The target is an HPt domain-containing protein from Pedobacter.

Target sequence: MKEQPEFKLINLSYMQEISLGDLEYEKKVTTLFIEIIPENLVDLETYFELKSFENLKKTLHHMQSSISIMGLDDKLSKYMDFEAYENANEKEIKEKMDFITTICIQAIAEAKDYLKNLG

Starting minibinder sequence: MTEAEKKHELEMILAIRKLLLVLYEILKNDKKLDTPEKVDDALQKLKKPYDIVKNNAQSPRAKRLFAHWAGPAQRVIDELKEMLKAMN

Modelled complex:
Amino acid sequence: MKEQPEFKLINLSYMQEISLGDLEYEKKVTTLFIEIIPENLVDLETYFELKSFENLKKTLHHMQSSISIMGLDDKLSKYMDFEAYENANEKEIKEKMDFITTICIQAIAEAKDYLKNLG
Amino acid sequence: MTEAEKKHELEMILAIRKLLLVLYEILKNDKKLDTPEKVDDALQKLKKPYDIVKNNAQSPRAKRLFAHWAGPAQRVIDELKEMLKAMN
């Protein structure tokens, strides 16, 4: 019997709907999320430090796919739109990146718990 | 729904499953796409399930599930096309 614990950040309904009960698929997708997001967060920090805002924008766009699969759109979608960043100063950009990082770190912890529950 | 419609919907959901896995694998390995052959292979692997669902989804459920991924997938397809052009 498949039970879904209630998470505060991630929402698994989309991934579970397309999985059609395939637990190996769910494990694979969840593992990919856990592996990809930390690299994206490192890239965001690197590009911010280098003031490479074009690459920062590309990294945010790549992250949109990963956050969507785990249902984080409601919390993060507006922070992924670089057009909102074009008029922002560096302090405002850093604050948005810090919020993204905070949410993603906790979401990864929730995803790891979900993966353990899958066995 | 008829049996034919249920079967077609299932085929679309399976293509969406494929699309999402391929998308993630490309994003995980994007820094390793360093030859035109690797970029073109990734492009075709992503474009195939994307085009199948885009051109054939009929049921509201399949359309809703596809709409969730369509933008991100199209963006990566476009990026892979640009990478391939730059390597020539």

Every structure and every change in binding described here comes from computation, not from experiment.

## Variant 1: Y24L

Y24, on the binder's first helix, rests against target L32, I36, S66 and I69. What happens when leucine takes its place?

Prediction: Computed binding goes up, and this variant becomes the baseline for further mutations. The leucine keeps target L32 and I36, while binder L65 and W69 gain hydrogen bonds to target Y14. A smaller nonpolar side chain may let the binder settle better against this largely hydrophobic surface.

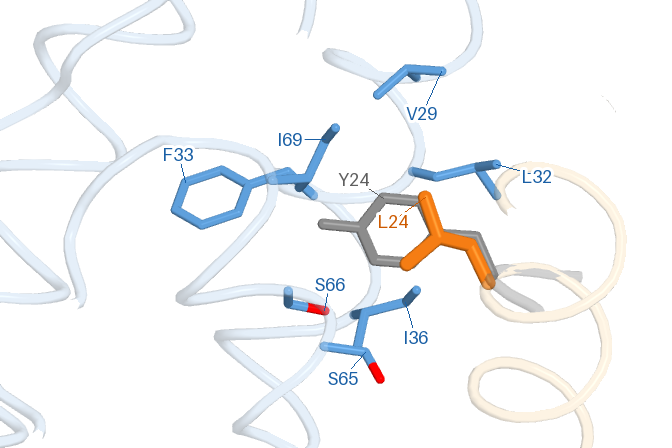
Y24L near target L32, I36, S66 and I69, with the old side chain gray, the new one orange and target residues blue. In every panel, a dashed line is a polar contact in that particular model; the text counts only contacts that most of the models share.

## Variant 2: L21F

Binder L21, a turn earlier, lies against target Y25 and K28. How does phenylalanine compare?

Prediction: It ranks about the same, so the baseline stands. The ring keeps target K28 and trades Y25 for L32, apparently an even exchange.

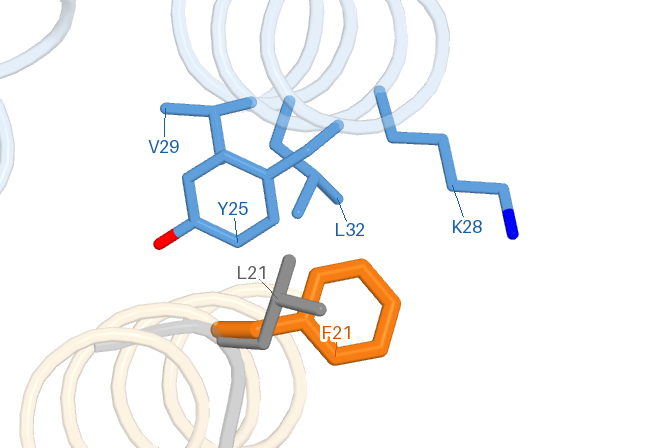
L21F beside target Y25, K28, V29 and L32.

## Variant 3: L21Q

What if that same leucine, which touches target Y25 and K28, becomes a polar glutamine?

Prediction: Computed binding holds steady, and leucine stays. Glutamine retains only target K28. Since both replacements give up target Y25 at no clear cost, that contact seems dispensable at this position.

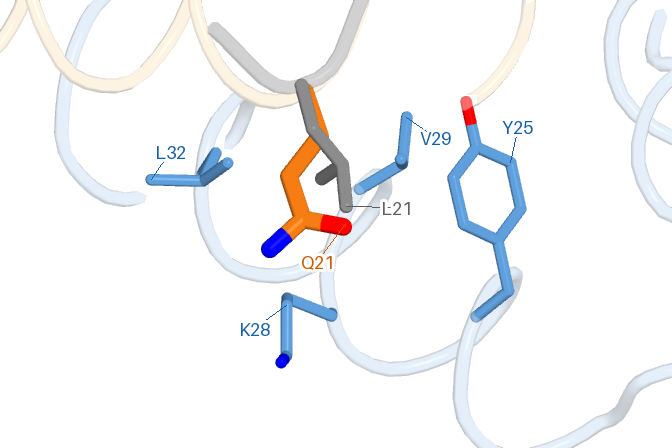
L21Q with target Y25, K28, V29 and L32.

## Variant 4: R17W and R75Y

Binder R17, on the first helix, touches target I18, S19, D22 and Y25, forming a salt bridge with D22 and a hydrogen bond to the S19 backbone. Its own backbone hydrogen-bonds to target Y25. Binder R75, on the third helix, hydrogen-bonds to target H61. What follows when both arginines turn aromatic?

Prediction: The pair ties with the baseline and is not kept. W17 loses the salt bridge and the S19 bond but stays against target D22 and Y25, with its backbone bond intact. Y75 lies along target H61 and H62. Aromatic contact may offset the lost polar bonds, though the separate effects are unknown.

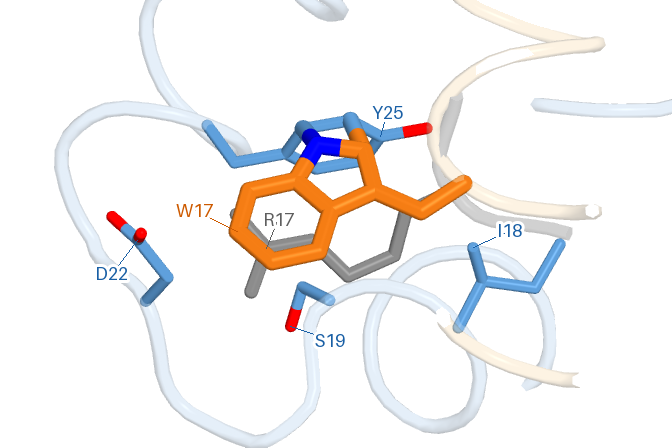
R17W among target I18, S19, D22 and Y25.

## Variant 5: L10P

Binder L10, early in the first helix, only grazes target L20. What does proline do here?

Prediction: The mutation is computed to be neutral and is set aside. P10 makes no lasting target contact, and the hydrogen bonds to target Y14 disappear as binder I16 and L20 gain contacts. Proline usually strains a helix, so the tolerance may reflect this site's place at the edge of the interface.

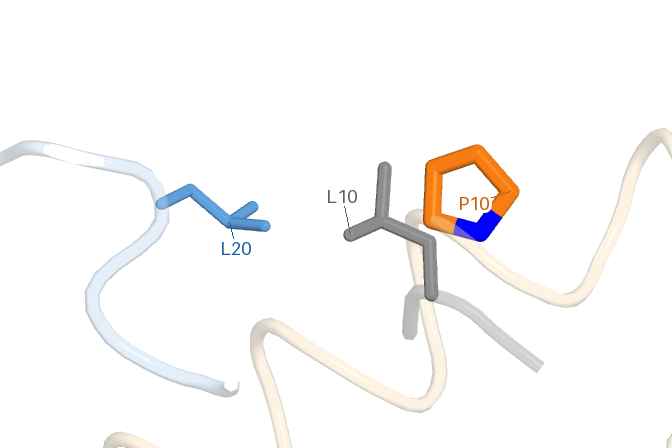
L10P and target L20.

## Variant 6: R64M

On the third helix, binder R64 forms a salt bridge with target E17. Does swapping it for uncharged methionine matter?

Prediction: The ranking hardly moves, and the baseline remains. Methionine finds no stable partner on the target. The bridge may be redundant, because binder R61 also pairs with target E17.

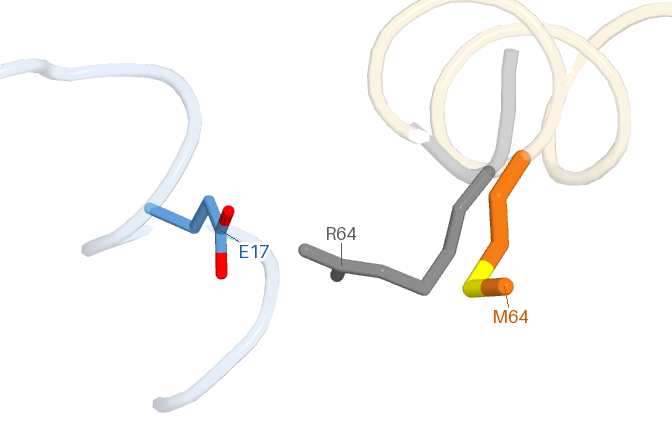
R64M near target E17.

## Variant 7: L20Y and L65Y

Binder L20, on the first helix, meets target V29 and I69. Binder L65, on the third, meets target Y14, E17 and I18. How do tyrosines fare in both places?

Prediction: The variant ranks worse and is dropped. Y20 trades target V29 for S65. Y65 keeps the leucine's contacts and adds a hydrogen bond to target E17, but binder R61 loses its salt bridge there. The larger rings may crowd the interface, although neither mutation can be blamed alone.

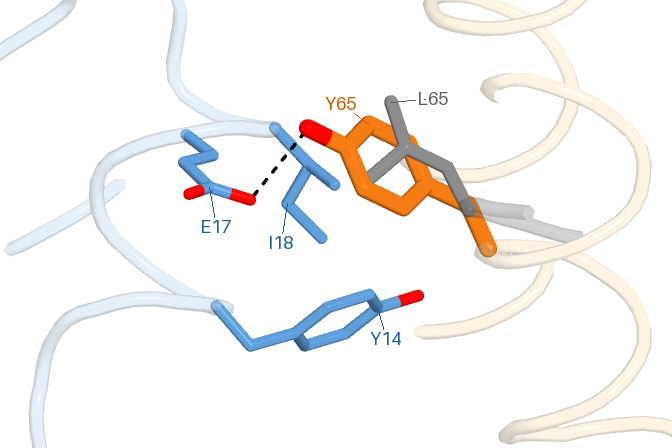
L65Y alongside target Y14, E17 and I18.

## Variant 8: R75H

Binder R75 leans on target H61 and hydrogen-bonds to it. What comes of substituting the shorter histidine?

Prediction: Computed binding is essentially unchanged, and arginine stays. Histidine only brushes target H61, suggesting that the original bond contributes little.

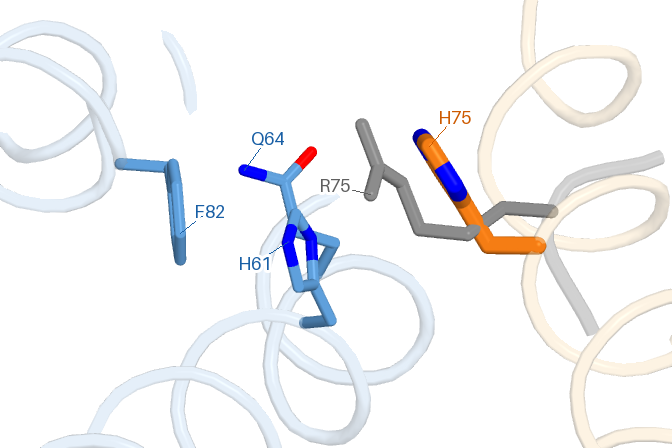
R75H with target H61, Q64 and F82.

## Variant 9: K28R

Binder K28, on the first helix, forms a salt bridge with target E35 and touches I36. Is arginine any different?

Prediction: The two are level by the score, so lysine remains. Arginine preserves both interactions and also reaches target L32. Either long, positive side chain seems to serve.

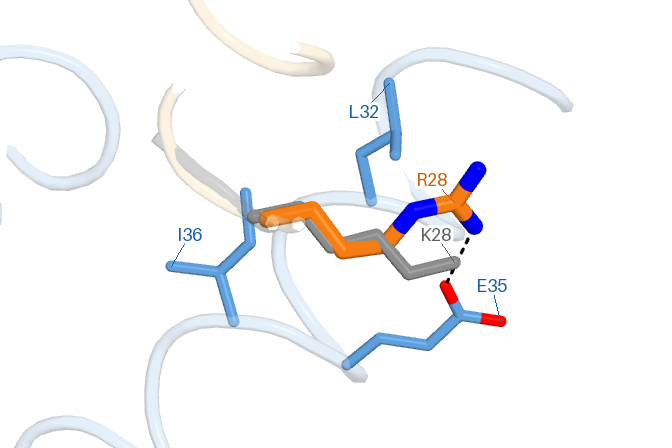
K28R beside target L32, E35 and I36.

## Variant 10: R17I

Binder R17 touches target I18 and has polar bonds to S19, D22 and Y25. What is the effect of isoleucine?

Prediction: Computed binding goes down sharply, and the mutation is rejected. Isoleucine still touches target I18 and Y25, but the polar bonds are gone. Tryptophan in variant 4 also lacks the S19 and D22 bonds, yet keeps the backbone bond to Y25. The likelier cause is therefore the loss of that bond, perhaps because a short side chain branched near the backbone fits poorly.

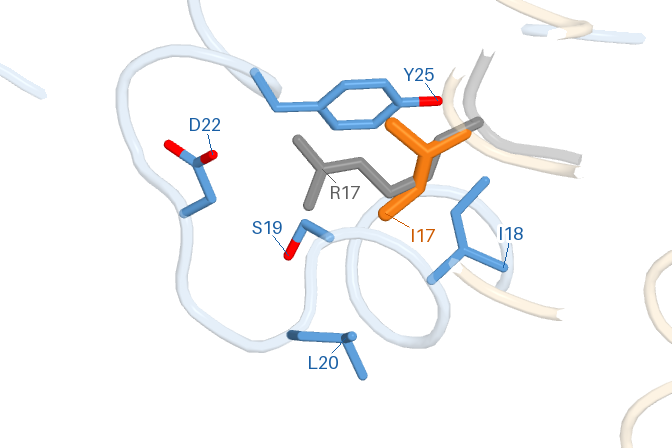
R17I amid target I18, S19, L20, D22 and Y25.

## Variant 11: H68E and R75E

On the third helix, binder H68 touches target Y14 and hydrogen-bonds to the S68 backbone, while binder R75 bonds to target H61. What if both become glutamate?

Prediction: The variant ranks alongside the baseline and is not adopted. E68 keeps target Y14, loses the S68 bond and sits near the like-charged target D73. E75 still hydrogen-bonds to target H61. The contacts do not explain why the changes at position 68 bring no evident penalty.

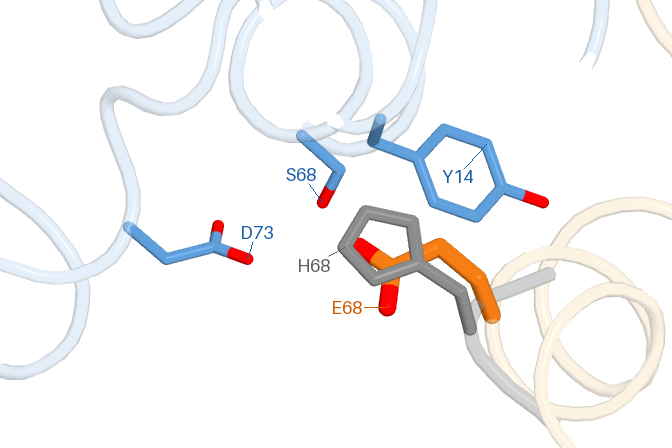
H68E near target Y14, S68 and D73.

## Variant 12: W69I

Binder W69, on the third helix, spreads across target Y14, S65, S68 and I69 and hydrogen-bonds to Y14. How does isoleucine perform there?

Prediction: It is superior by the score, and W69I joins Y24L in the baseline. The isoleucine touches only target Y14, but binder L20 now reaches target I18, binder L24 reaches target I69, and binder P72 reaches target S65. Removing the bulky ring plausibly lets both helices fit more closely.

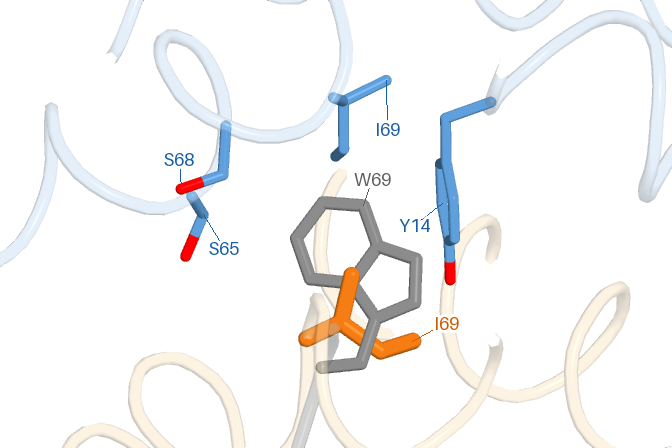
W69I with target Y14, S65, S68 and I69.

## Variant 13: R17M

Binder R17 still lies against target I18 and bonds to S19, D22 and Y25. Where does methionine rank?

Prediction: It is about equal to arginine, which stays. Methionine runs along target I18, S19, L20 and Y25 and preserves the backbone bond to Y25, without any salt bridge. This supports the inference that reach and backbone placement matter more here than charge.

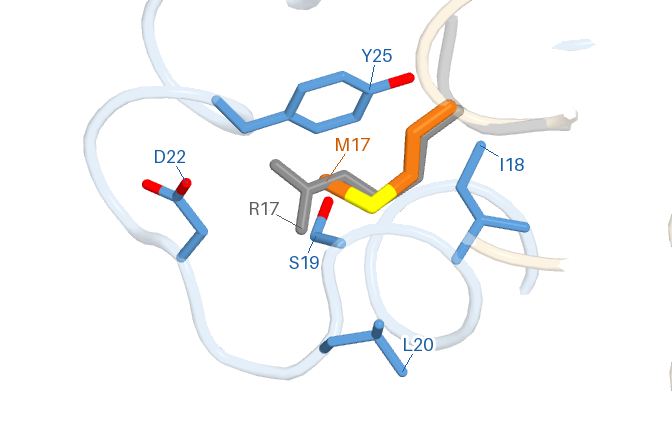
R17M among target I18, S19, L20, D22 and Y25.

## Variant 14: D30L

Binder D30, late in the first helix, hydrogen-bonds to target H62. What happens with a nonpolar leucine?

Prediction: There is no clear shift in computed binding, and the baseline holds. Leucine rests against target H62, so nonpolar contact may substitute for the hydrogen bond.

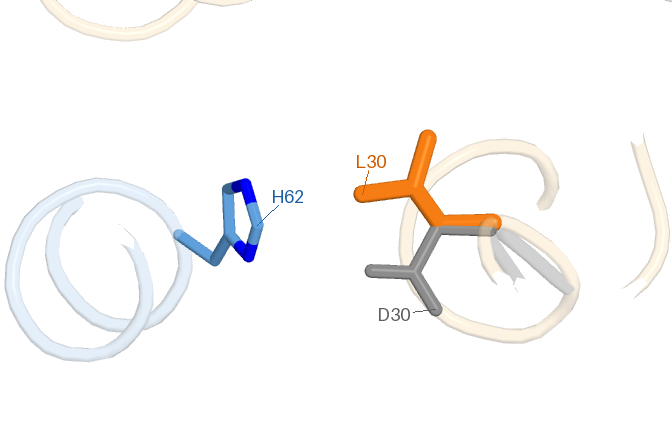
D30L next to target H62.

## Variant 15: E25S

Binder E25, on the first helix, makes a salt bridge with target K28 and touches L32. What does a change to serine bring?

Prediction: The ranking is much the same, and glutamate is retained. Serine loses the bridge and only skims target L32. Surface salt bridges often add little because water competes for the charges, which may apply here.

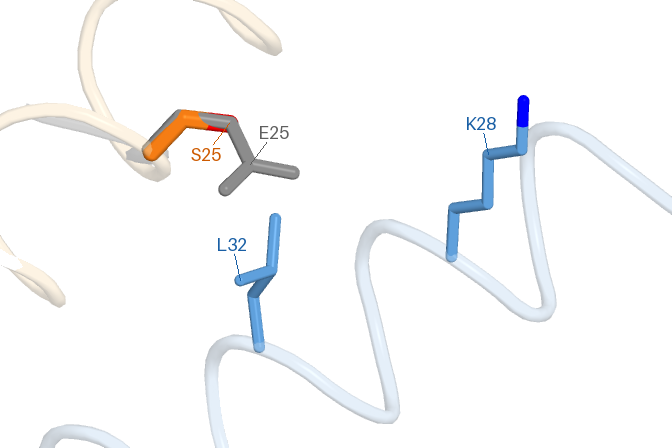
E25S near target K28 and L32.

## Variant 16: L20V and D30I

Binder L20 now contacts target I18 and I69, and binder D30 hydrogen-bonds to target H62. How do valine at 20 and isoleucine at 30 fare together?

Prediction: The pair is computed to be favorable, and both mutations enter the baseline. V20 keeps the leucine's partners, and I30 lies against target H62. Binder I69 shifts from target Y14 to the target's own I69, while binder L14 and E79 gain target L20 and K58, respectively. The neutral D30L result hints that the smaller residue at 20 helps, but neither mutation is tested alone.

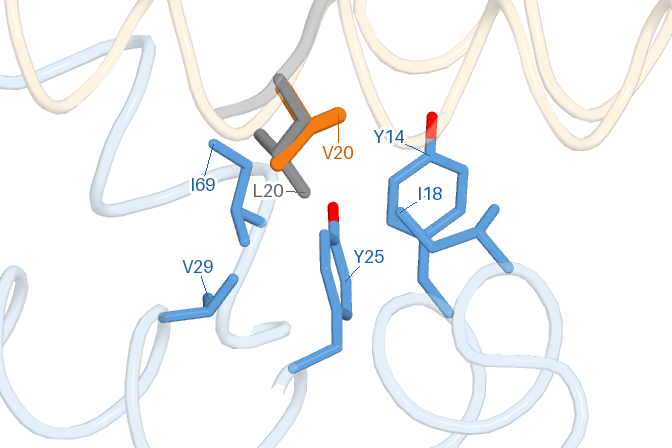
L20V with target Y14, I18, Y25, V29 and I69.

## Variant 17: L14W and I69Y

Binder L14, on the first helix, touches target L20, and binder I69 touches target I69. What do aromatic rings do at these sites?

Prediction: The variant is inferior by the score and is discarded. W14 scarcely reaches target L20. Y69 contacts target Y14, I18 and I69 and hydrogen-bonds to the M15 backbone. Some contacts appear elsewhere, but binder L23, L65 and H68 each lose an interaction. Bulk at 69 may again disturb the fit, though L14W could also be responsible.

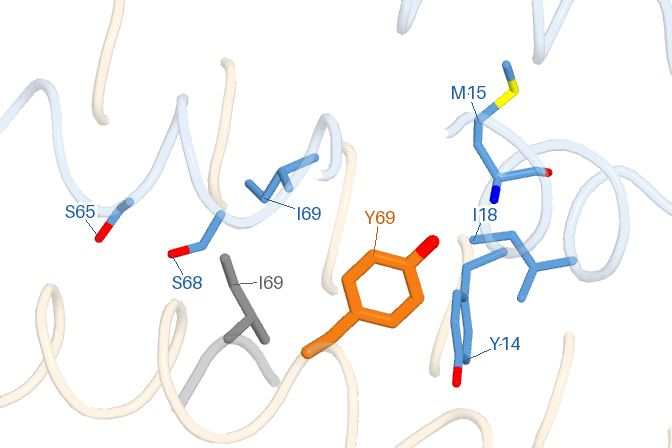
I69Y beside target Y14, M15, I18 and I69.

## Variant 18: R75E

In the current baseline, binder R75 hydrogen-bonds to target Q64. What does reversing its charge with glutamate do?

Prediction: Computed binding stays about where it is, and the baseline is unchanged. Glutamate hydrogen-bonds to target H61 instead. These polar neighbors appear to accommodate either charge.

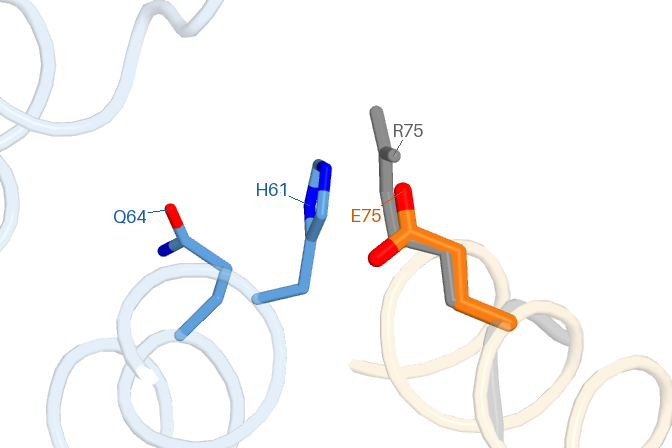
R75E with target H61 and Q64.

## What the predictions favor

The best design is variant 16, which carries L20V, Y24L, D30I and W69I. It ranks far better than the start, and its interface is predicted with confidence.

Final sequence: MTEAEKKHELEMILAIRKLVLVLLEILKNIKKLDTPEKVDDALQKLKKPYDIVKNNAQSPRAKRLFAHIAGPAQRVIDELKEMLKAMN

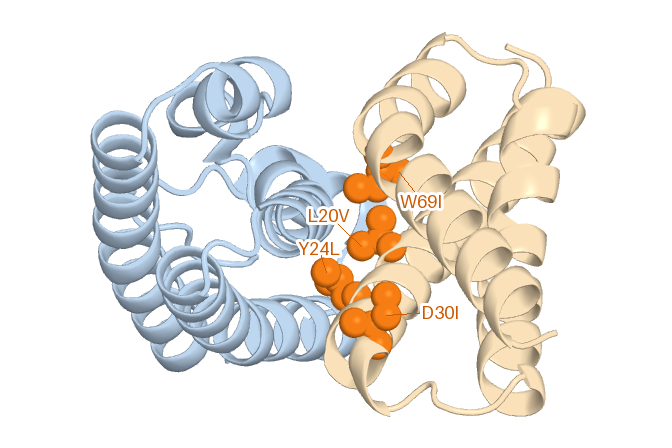
The final complex, with the target pale blue, the binder pale orange and side chains that differ from the start as orange spheres.

The predictions favor a core of modest aliphatic side chains on the binder's first and third helices. Binder V20, L24, L65 and I69 together cover target Y14, I18, V29, L32, I36 and I69. The clearest evidence is for leucine over tyrosine at 24 and isoleucine over tryptophan at 69. Valine at 20 and isoleucine at 30 are supported only as a pair.

Binder position 17 appears to need a long or large side chain that preserves the backbone hydrogen bond to target Y25. Arginine and methionine both serve, as does tryptophan in a paired variant. Positions 10, 21, 25, 28, 64 and 75 tolerate the replacements tried, and the salt bridges from 25 and 64 each seem expendable.

For predicted binding, the choices to avoid are isoleucine at 17 and bulky aromatics in the core, at 24 and 69 and possibly at 20 or 65, even when a ring offers more contacts of its own.